# Mutations at a minibinder's interface with a Canna indica terpene synthase protein

The site on the terpene synthase metal-binding domain-containing protein from Canna indica posed a problem of mixed chemistry. Its helices and loops placed aromatic and aliphatic side chains beside polar and charged ones, so a binder had to cover nonpolar surface without leaving buried polar groups unpaired.

Target sequence: MQRLQTRWFIEACHMNSIVNPLLLEFAKLDFNMLQDIHKKELSDLSRWWTNLGLPQKLPFFRDRLTENYLWSVGSAYEAEHWSFRDIQTKTNCFITMIDDVYDVHETLDELELFTDTINRWHVNAIDKLPEYMKLCFLIVFNTSNDAAYGVLMEKGLDITPHLKRAVIYTLSF

Starting minibinder, 81 residues: MSLAESISENLIRLLEYIISKTDDEKIREALRELIEAVRSGKIEEFLDKHPEVKKLVRKDPKLVHELRKNIFPAIFFQATN

Predicted structure:
């Protein structure tokens, strides 16, 4: 219920109105016009976000799940694009978390280690990170690897190098 | 419209908005070239050659945040075309 408060819904739709005016039209309508498929997807994603345990352990991480999901609906609303909406929503939550790490870091040395850990894409040095940076990296790393494993099992393709490269290029902004 | 095309169109619309807000003609031209890279599926090559784009968008953290959210799916899903 709190994830669907009017303020968050309006904020998400204003940001999306730059990109997709159809989503702005959704924002001006009652939320109950969202299709049952989209409501089920958001419920599943809300469970995923809650199961990360972040609100209790690390409350400074912004919860942008609902607006990130609505962004993905604006990009591709058709039922057959659920896997895109799932991946884009989770990825945008990661970008939000990483931006929060960059906003709250205590020392430049810790931030440089965090950035290096992302660039190496490996768990070998995470014990040197503060707990919040370690948790952020592990969530990004494990969720990305789960998605890559799904593609490997379904299509026989290892997309891990491509996914890593896309994350690194995106964060280089 | 395919998924890759829809993702690309959203990124192009965002880039056109940024161009309309930018006073620097060199940066406007770089962003127009990025739009062409999006259309041709060469986003990564463009970003490697044009570090000045990163400098422009870092002046506005909200814009950086929105660009990152649109750049990732464009790079990821264009490779599967």
């Amino acid at each position: 219920m709190q994830r669907l408060q009017t303020r968050w819904f309006i904020e998400a739709c204003h940001m999306n109105s730059i990109v997709n005016p159809l989503l702005l039209e959704f924002a001006k309508l009652d939320f109950n016009m969202l299709q049952d498929i989209h409501k089920k997807e958001l419920s599943d994603l809300s469970r995923w976000w809650t199961n990360l345990g972040l609100p209790q352990k690390l409350p400074f991480f912004r919860d942008r799940l609902t607006e990130n999901y609505l962004w993905s609906v604006g990009s591709a609303y058709e039922a057959e694009h659920w896997s895109f909406r799932d991946i884009q929503t989770k990825t945008n939550c990661f970008i939000t978390m990483i931006d929060d790490v960059y906003d709250v870091h205590e020392t430049l040395d810790e931030l440089e280690l965090f950035t290096d850990t992302i660039n190496r894409w490996h768990v070998n040095a995470i014990d040197k990170l503060p707990e919040y940076m370690k948790l952020c990296f592990l969530i990004v790393f494990n969720t990305s690897n789960d998605a890559a494993y799904g593609v490997l099992m379904e299509k026989g393709l290892d997309i891990t190098p491509h996914l890593k490269r896309a994350v690194i290029y995106t964060l280089s902004f | 419209m395919s998924l890759a095309e829809s993702i690309s169109e959203n990124l192009i619309r965002l880039l056109e908005y940024i161009i309309s807000k930018t006073d620097d003609e060199k940066i406007r031209e770089a962003l127009r070239e990025l739009i062409e890279a999006v259309r041709s599926g060469k986003i990564e090559e463009f970003l490697d050659k044009h570090p000045e784009v990163k400098k422009l968008v870092r002046k506005d953290p909200k814009l950086v945040h929105e660009l990152r959210k649109n750049i990732f799916p464009a790079i990821f899903f264009q490779a599967t075309n």

All structures, and every gain, loss or lack of change described here, were computational estimates rather than measurements. A script chose the mutations, and each design was compared with its parent, the best design up to that point. Mutated residues always belong to the binder.

## Design 1: Glu44Gln and Asp48Val

In binder helix 3, Glu44 formed a salt bridge with target Arg165, and Asp48 hydrogen-bonded to target Tyr169. With Glu44Gln and Asp48Val, the design ranked about the same, and the parent was kept. Gln44 hydrogen-bonded to Arg165 and still lay against Tyr169, while Val48 had no lasting contact. A neutral hydrogen bond may have substituted adequately for the charge pair.

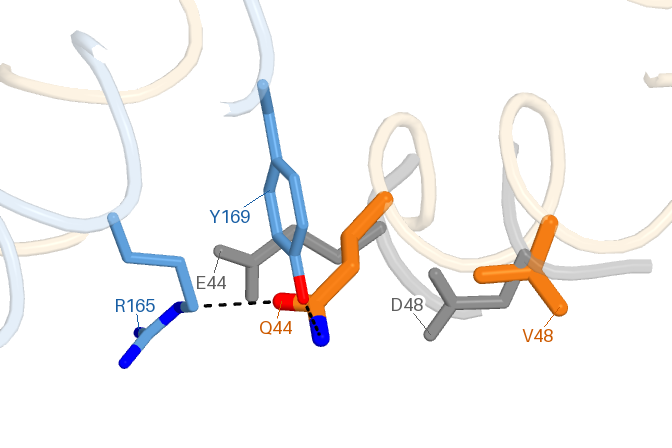
Glu44Gln and Asp48Val, with old side chains in gray, new ones in orange, and target Arg165 and Tyr169 in blue. In every panel, a dashed line is a polar contact in that particular model; the description keeps to bonds found in a majority of the models.

## Design 2: Phe72Arg and Pro73Lys

Phe72Arg replaced a helix 5 ring that lay among target Thr91, Leu163, Ala166, Val167 and Thr170, and Pro73Lys replaced a residue that grazed target Phe84 and Gln88. The pair ranked worse. No reliable pose emerged, but placing a charge in the ring's largely nonpolar pocket was a plausible cause.

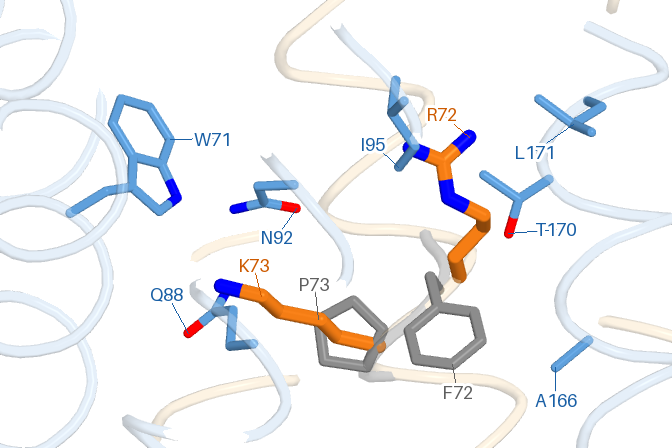
Phe72Arg and Pro73Lys overlaid on the parent's pose, near target Gln88, Ile95, Ala166 and Thr170.

## Design 3: Leu47Phe and Lys54Arg

Leu47 in helix 3 and Lys54 in helix 4 both rested on target Phe173. Leu47Phe with Lys54Arg ranked higher and became the parent. Both new residues kept that contact. Binder Lys69 and Ile75 gained packing on target Ile95 and Tyr169, respectively, although binder Asp48 lost its hydrogen bond. A phenyl ring may have suited this aromatic patch, but the two mutations' effects could not be separated.

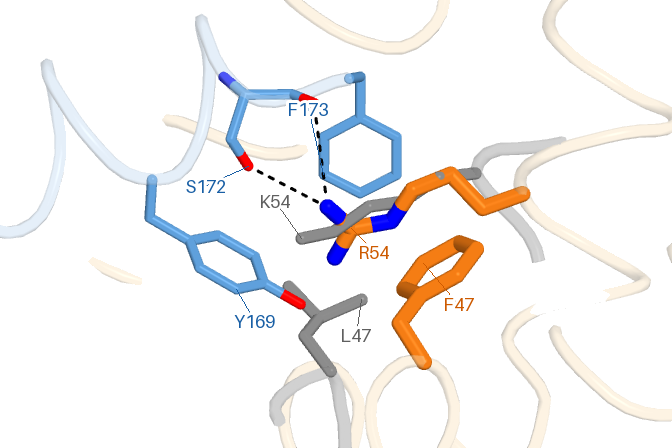
Leu47Phe and Lys54Arg beside target Tyr169, Ser172 and Phe173.

## Design 4: Arg54Pro and Arg68Lys

Arg54 touched target Phe173, while Arg68 in helix 5 paired with target Asp99 and contacted Ile95, Thr170 and Phe173. Arg54Pro and Arg68Lys together ranked far better and were carried forward.

Pro54 sat against target Ser172 and Phe173, and Lys68 preserved the salt bridge. Binder Glu44 added a hydrogen bond to target His162 and a backbone hydrogen bond to Tyr169. The compact proline and smaller cation may have let neighboring helices settle more favorably on the target.

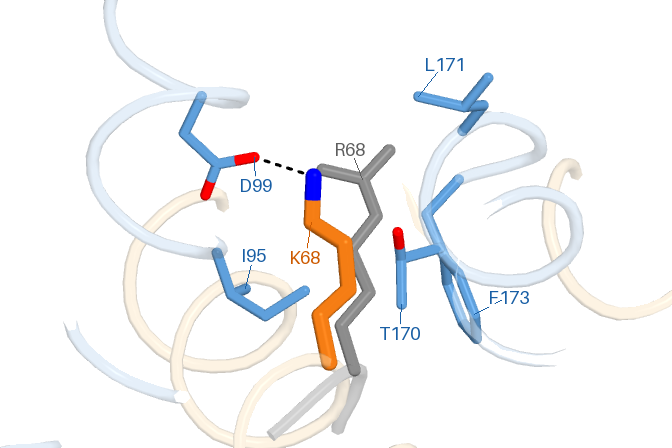
Arg68Lys with target Ile95, Asp99, Thr170 and Phe173.

## Design 5: Leu14Met and Arg58Glu

Leu14 in helix 1 brushed target Ile18, and the loop residue Arg58 hydrogen-bonded to the target backbone at Ser172 and Phe173. Leu14Met and Arg58Glu left the rank essentially unchanged and were not retained. Met14 remained marginal and Glu58 made no stable contact, suggesting that the arginine's bonds were dispensable.

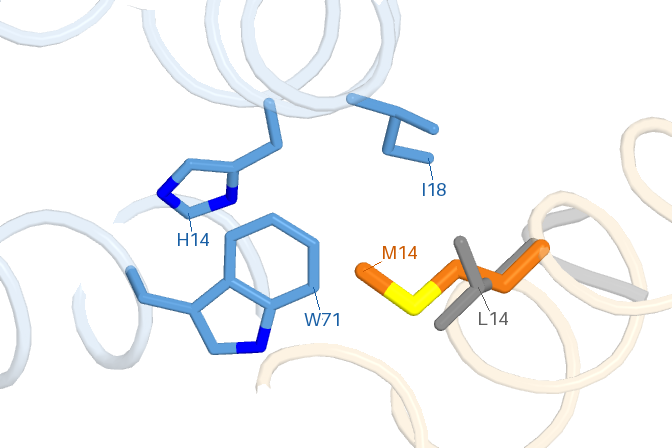
Leu14Met near target His14, Ile18 and Trp71.

## Design 6: Tyr17Lys and Thr80Ile

Tyr17 in helix 1 lay on target Ile18, and Thr80 in helix 5 met target Val151 and Lys155. The design carrying Tyr17Lys and Thr80Ile ranked about level with the parent, which stayed. Lys17 lost contact, whereas Ile80 kept the threonine's partners and also reached target Ile159. The changes may have been individually minor or may have offset each other.

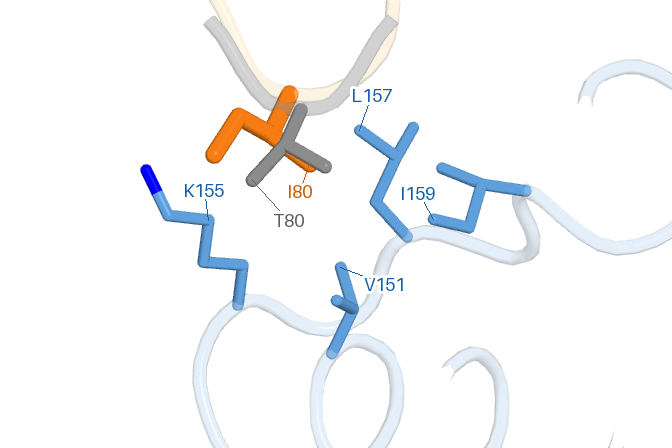
Thr80Ile among target Val151, Lys155, Leu157 and Ile159.

## Design 7: Tyr17Met and Glu44Asn

Tyr17Met altered the residue on target Ile18, and Glu44Asn altered the one engaging target His162, Arg165 and Tyr169. This design ranked far lower. Met17 had no steady partner, and Asn44 still touched Arg165 and Tyr169 but lacked the salt bridge and the His162 hydrogen bond. Because losing Tyr17 had been tolerated in design 6, the short, neutral asparagine was the likelier cause.

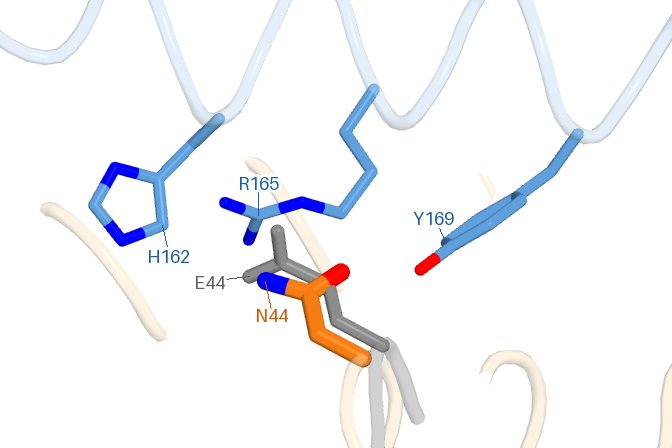
Glu44Asn facing target His162, Arg165 and Tyr169.

## Design 8: Phe47Leu and Phe76Pro

Phe47 contacted target Tyr169 and Phe173, and Phe76 in helix 5 nestled among target Ile87, Ala147, Val151, Ile159 and Leu163. Combining Phe47Leu with Phe76Pro gave a design that ranked far worse and could not be placed with confidence. Proline removed a large hydrophobic side chain and probably distorted the main interface helix, although Leu47 may have contributed.

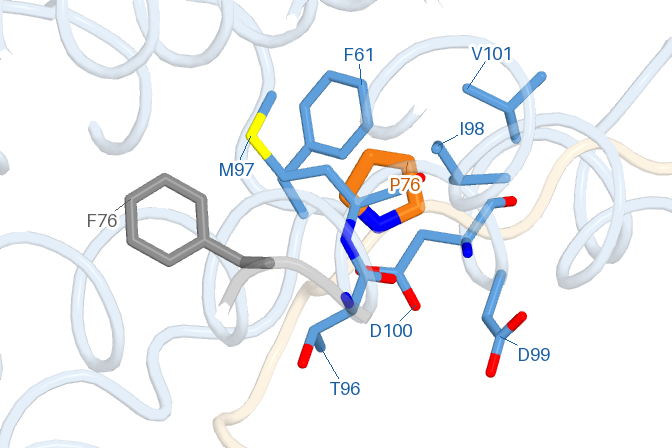
Phe76Pro overlaid on the parent's pose, with target Phe61 and Thr96 through Val101.

## Design 9: Phe47Val and Leu63Trp

Phe47Val shortened the side chain on target Tyr169 and Phe173, and Leu63Trp enlarged a helix 5 residue with no regular target contact. The result ranked lower. Val47 touched target Arg165 and Tyr169 but no longer Phe173, and binder Glu44 lost its Tyr169 contacts. Trp63 reached target Met15, which apparently did not compensate for poorer coverage of the aromatic patch.

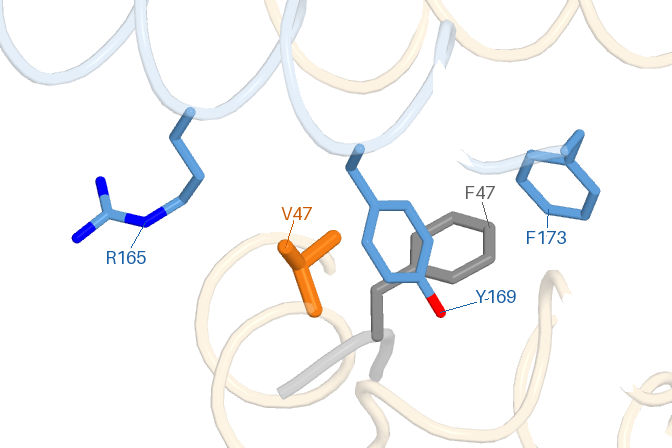
Phe47Val with target Arg165, Tyr169 and Phe173.

## Design 10: Asn10Thr and Asp48Tyr

In this parent, Asn10 of helix 1 hydrogen-bonded to target Ser75, and Asp48 to target Tyr169. After Asn10Thr and Asp48Tyr, the design ranked far lower. Neither new residue held a contact, and the binder shifted on the target. Since Val48 had been tolerated earlier, tyrosine's bulk or the change at position 10 seemed more relevant than the loss of aspartate itself.

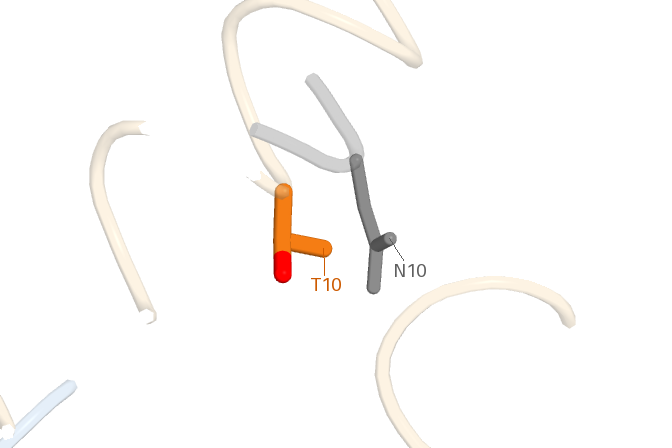
Asn10Thr, with the parent binder superimposed on the new pose.

## Design 11: Ser6Thr and Phe47Tyr

Ser6 in helix 1 hydrogen-bonded to the backbone of target Ser75, while Phe47 lay against target Tyr169 and Phe173. Ser6Thr with Phe47Tyr ranked far worse. Thr6 only grazed Ser75, and Tyr47 kept both aromatic partners. The lost bond or a poorly accommodated tyrosine hydroxyl may have mattered, but the contacts did not explain so large a drop.

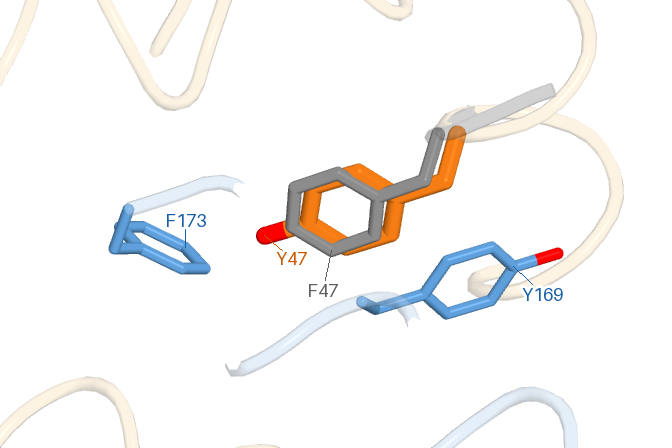
Phe47Tyr beside target Tyr169 and Phe173.

## Design 12: Leu14Phe and Lys68Arg

Leu14Phe changed a residue that skimmed target Ile18, and Lys68Arg restored the original partner of target Asp99. The design ranked below its parent. Phe14 reached target Trp71, and Arg68 kept the salt bridge while adding a hydrogen bond to the backbone of target Thr170. These added contacts did not account for the decline, though it agreed with design 4 in suggesting a preference for lysine.

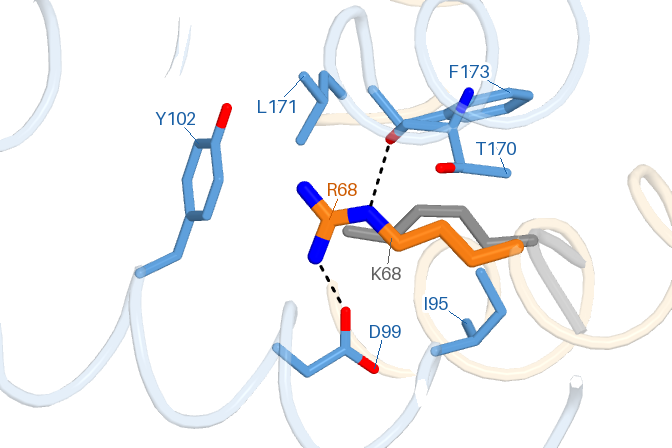
Lys68Arg near target Ile95, Asp99, Thr170 and Phe173.

## Design 13: Pro73Ala and Phe77Leu

Within helix 5, Pro73 rested on target Gln88 and Phe77 on target Phe84. The design with Pro73Ala and Phe77Leu ranked better and took over as parent.

Ala73 made only glancing contacts, and Leu77 stayed on Phe84. Binder Glu66 gained a hydrogen bond to target Trp71, while binder Ser6 and Asn10 lost theirs to target Ser75, so those two bonds appeared inessential. Alanine may have allowed a more regular helix than proline, although its effect was not isolated.

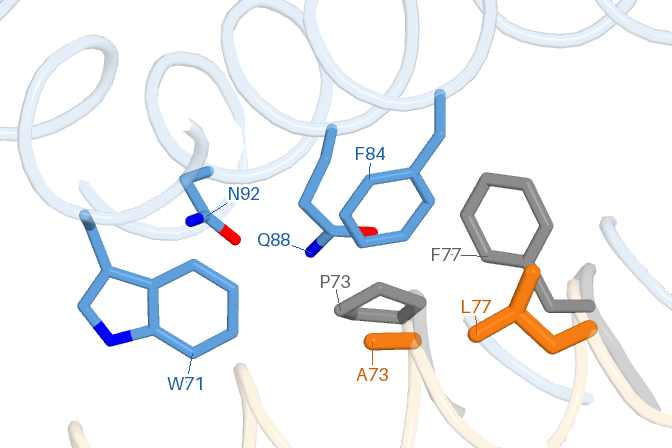
Pro73Ala and Phe77Leu with target Trp71, Phe84, Gln88 and Asn92.

## Design 14: Glu44Asn and Lys55Arg

Glu44 still engaged target His162, Arg165 and Tyr169, whereas Lys55 in helix 4 scarcely reached target Ser172. Introducing Glu44Asn and Lys55Arg lowered the rank. Arg55 stayed peripheral, and Asn44 again lacked the salt bridge and the His162 bond. Binder Asp48 paired with Arg165 instead, apparently without making up the loss. Given the earlier tolerance of glutamine, reach may have mattered more than charge at position 44.

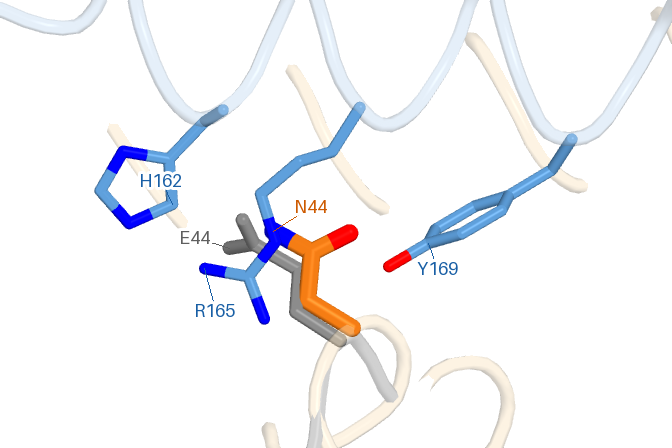
Glu44Asn alongside target His162, Arg165 and Tyr169.

## Design 15: Pro54Leu and Asn70Val

Pro54 lay against target Ser172 and Phe173, and Asn70 in helix 5 lightly touched target Trp71. Pro54Leu with Asn70Val ranked worse. Val70 packed against Trp71, but Leu54 retained only Phe173, and binder Phe47 lost its contact with that ring. The larger leucine may have disturbed the fit around Phe173.

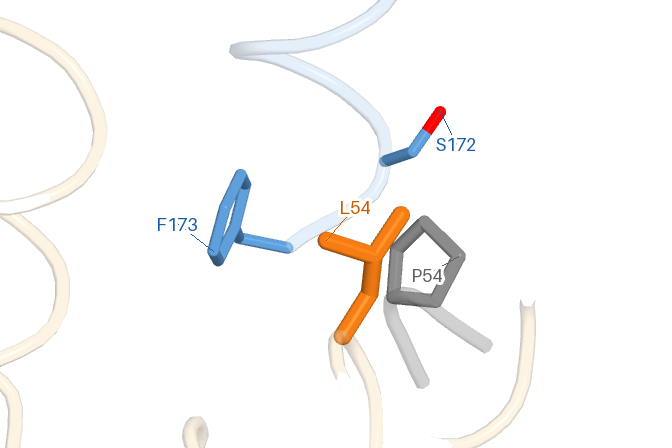
Pro54Leu next to target Ser172 and Phe173.

## Design 16: Pro54Lys and Ile71Leu

Pro54Lys returned the starting residue to the position facing target Ser172 and Phe173, and Ile71Leu changed a helix 5 contact with Phe173. This combination ranked lower. Leu71 kept its contact, but Lys54 hardly met either partner, and binder Asp48 lost its hydrogen bond to target Tyr169. The outcome again suggested that proline's compact ring suited this position.

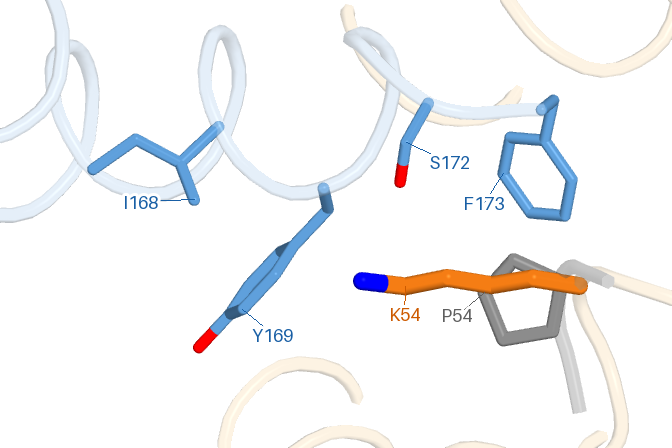
Pro54Lys near target Ile168, Tyr169, Ser172 and Phe173.

## The final design and what the predictions favored

Design 13 was the best overall. It carried Leu47Phe, Lys54Pro, Arg68Lys, Pro73Ala and Phe77Leu, ranked far higher than the start, and had a confidently predicted interface.

Final sequence: MSLAESISENLIRLLEYIISKTDDEKIREALRELIEAVRSGKIEEFFDKHPEVPKLVRKDPKLVHELKKNIFAAIFLQATN

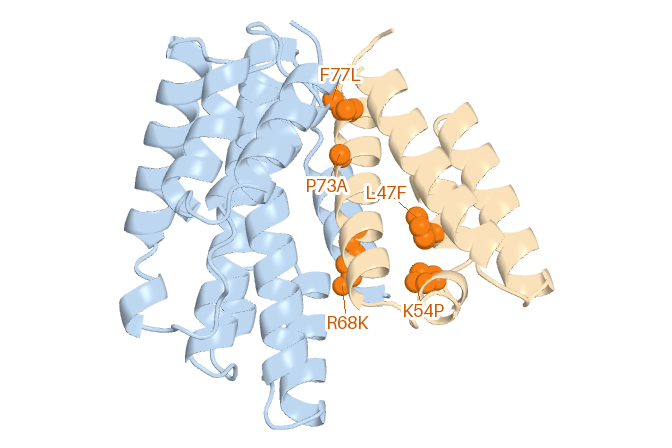
The final complex, with the target in pale blue, the binder in pale orange and side chains that differ from the start as orange spheres.

The predictions favored a hydrophobic face on binder helix 5. Phe72 occupied the pocket around target Leu163, Ala166 and Val167, and Phe76 covered target Ile87, Val151 and Ile159. Binder Leu77, with Leu3 and Ile7 of helix 1, covered target Phe84. Around target Tyr169, Ser172 and Phe173, the preferred binder residues were phenylalanine at 47 and proline at 54. The favored polar partners were a long side chain at 44, such as glutamate, for target His162 and Arg165, and lysine at 68 for target Asp99.

The predictions disfavored charge at 72, proline at 73 or 76, asparagine at 44, and the tested replacements of Phe47 and Pro54, as well as Thr10 combined with Tyr48. Extra peripheral contacts did not reliably raise the rank. Because mutations always came in pairs, each single-position preference remained an inference.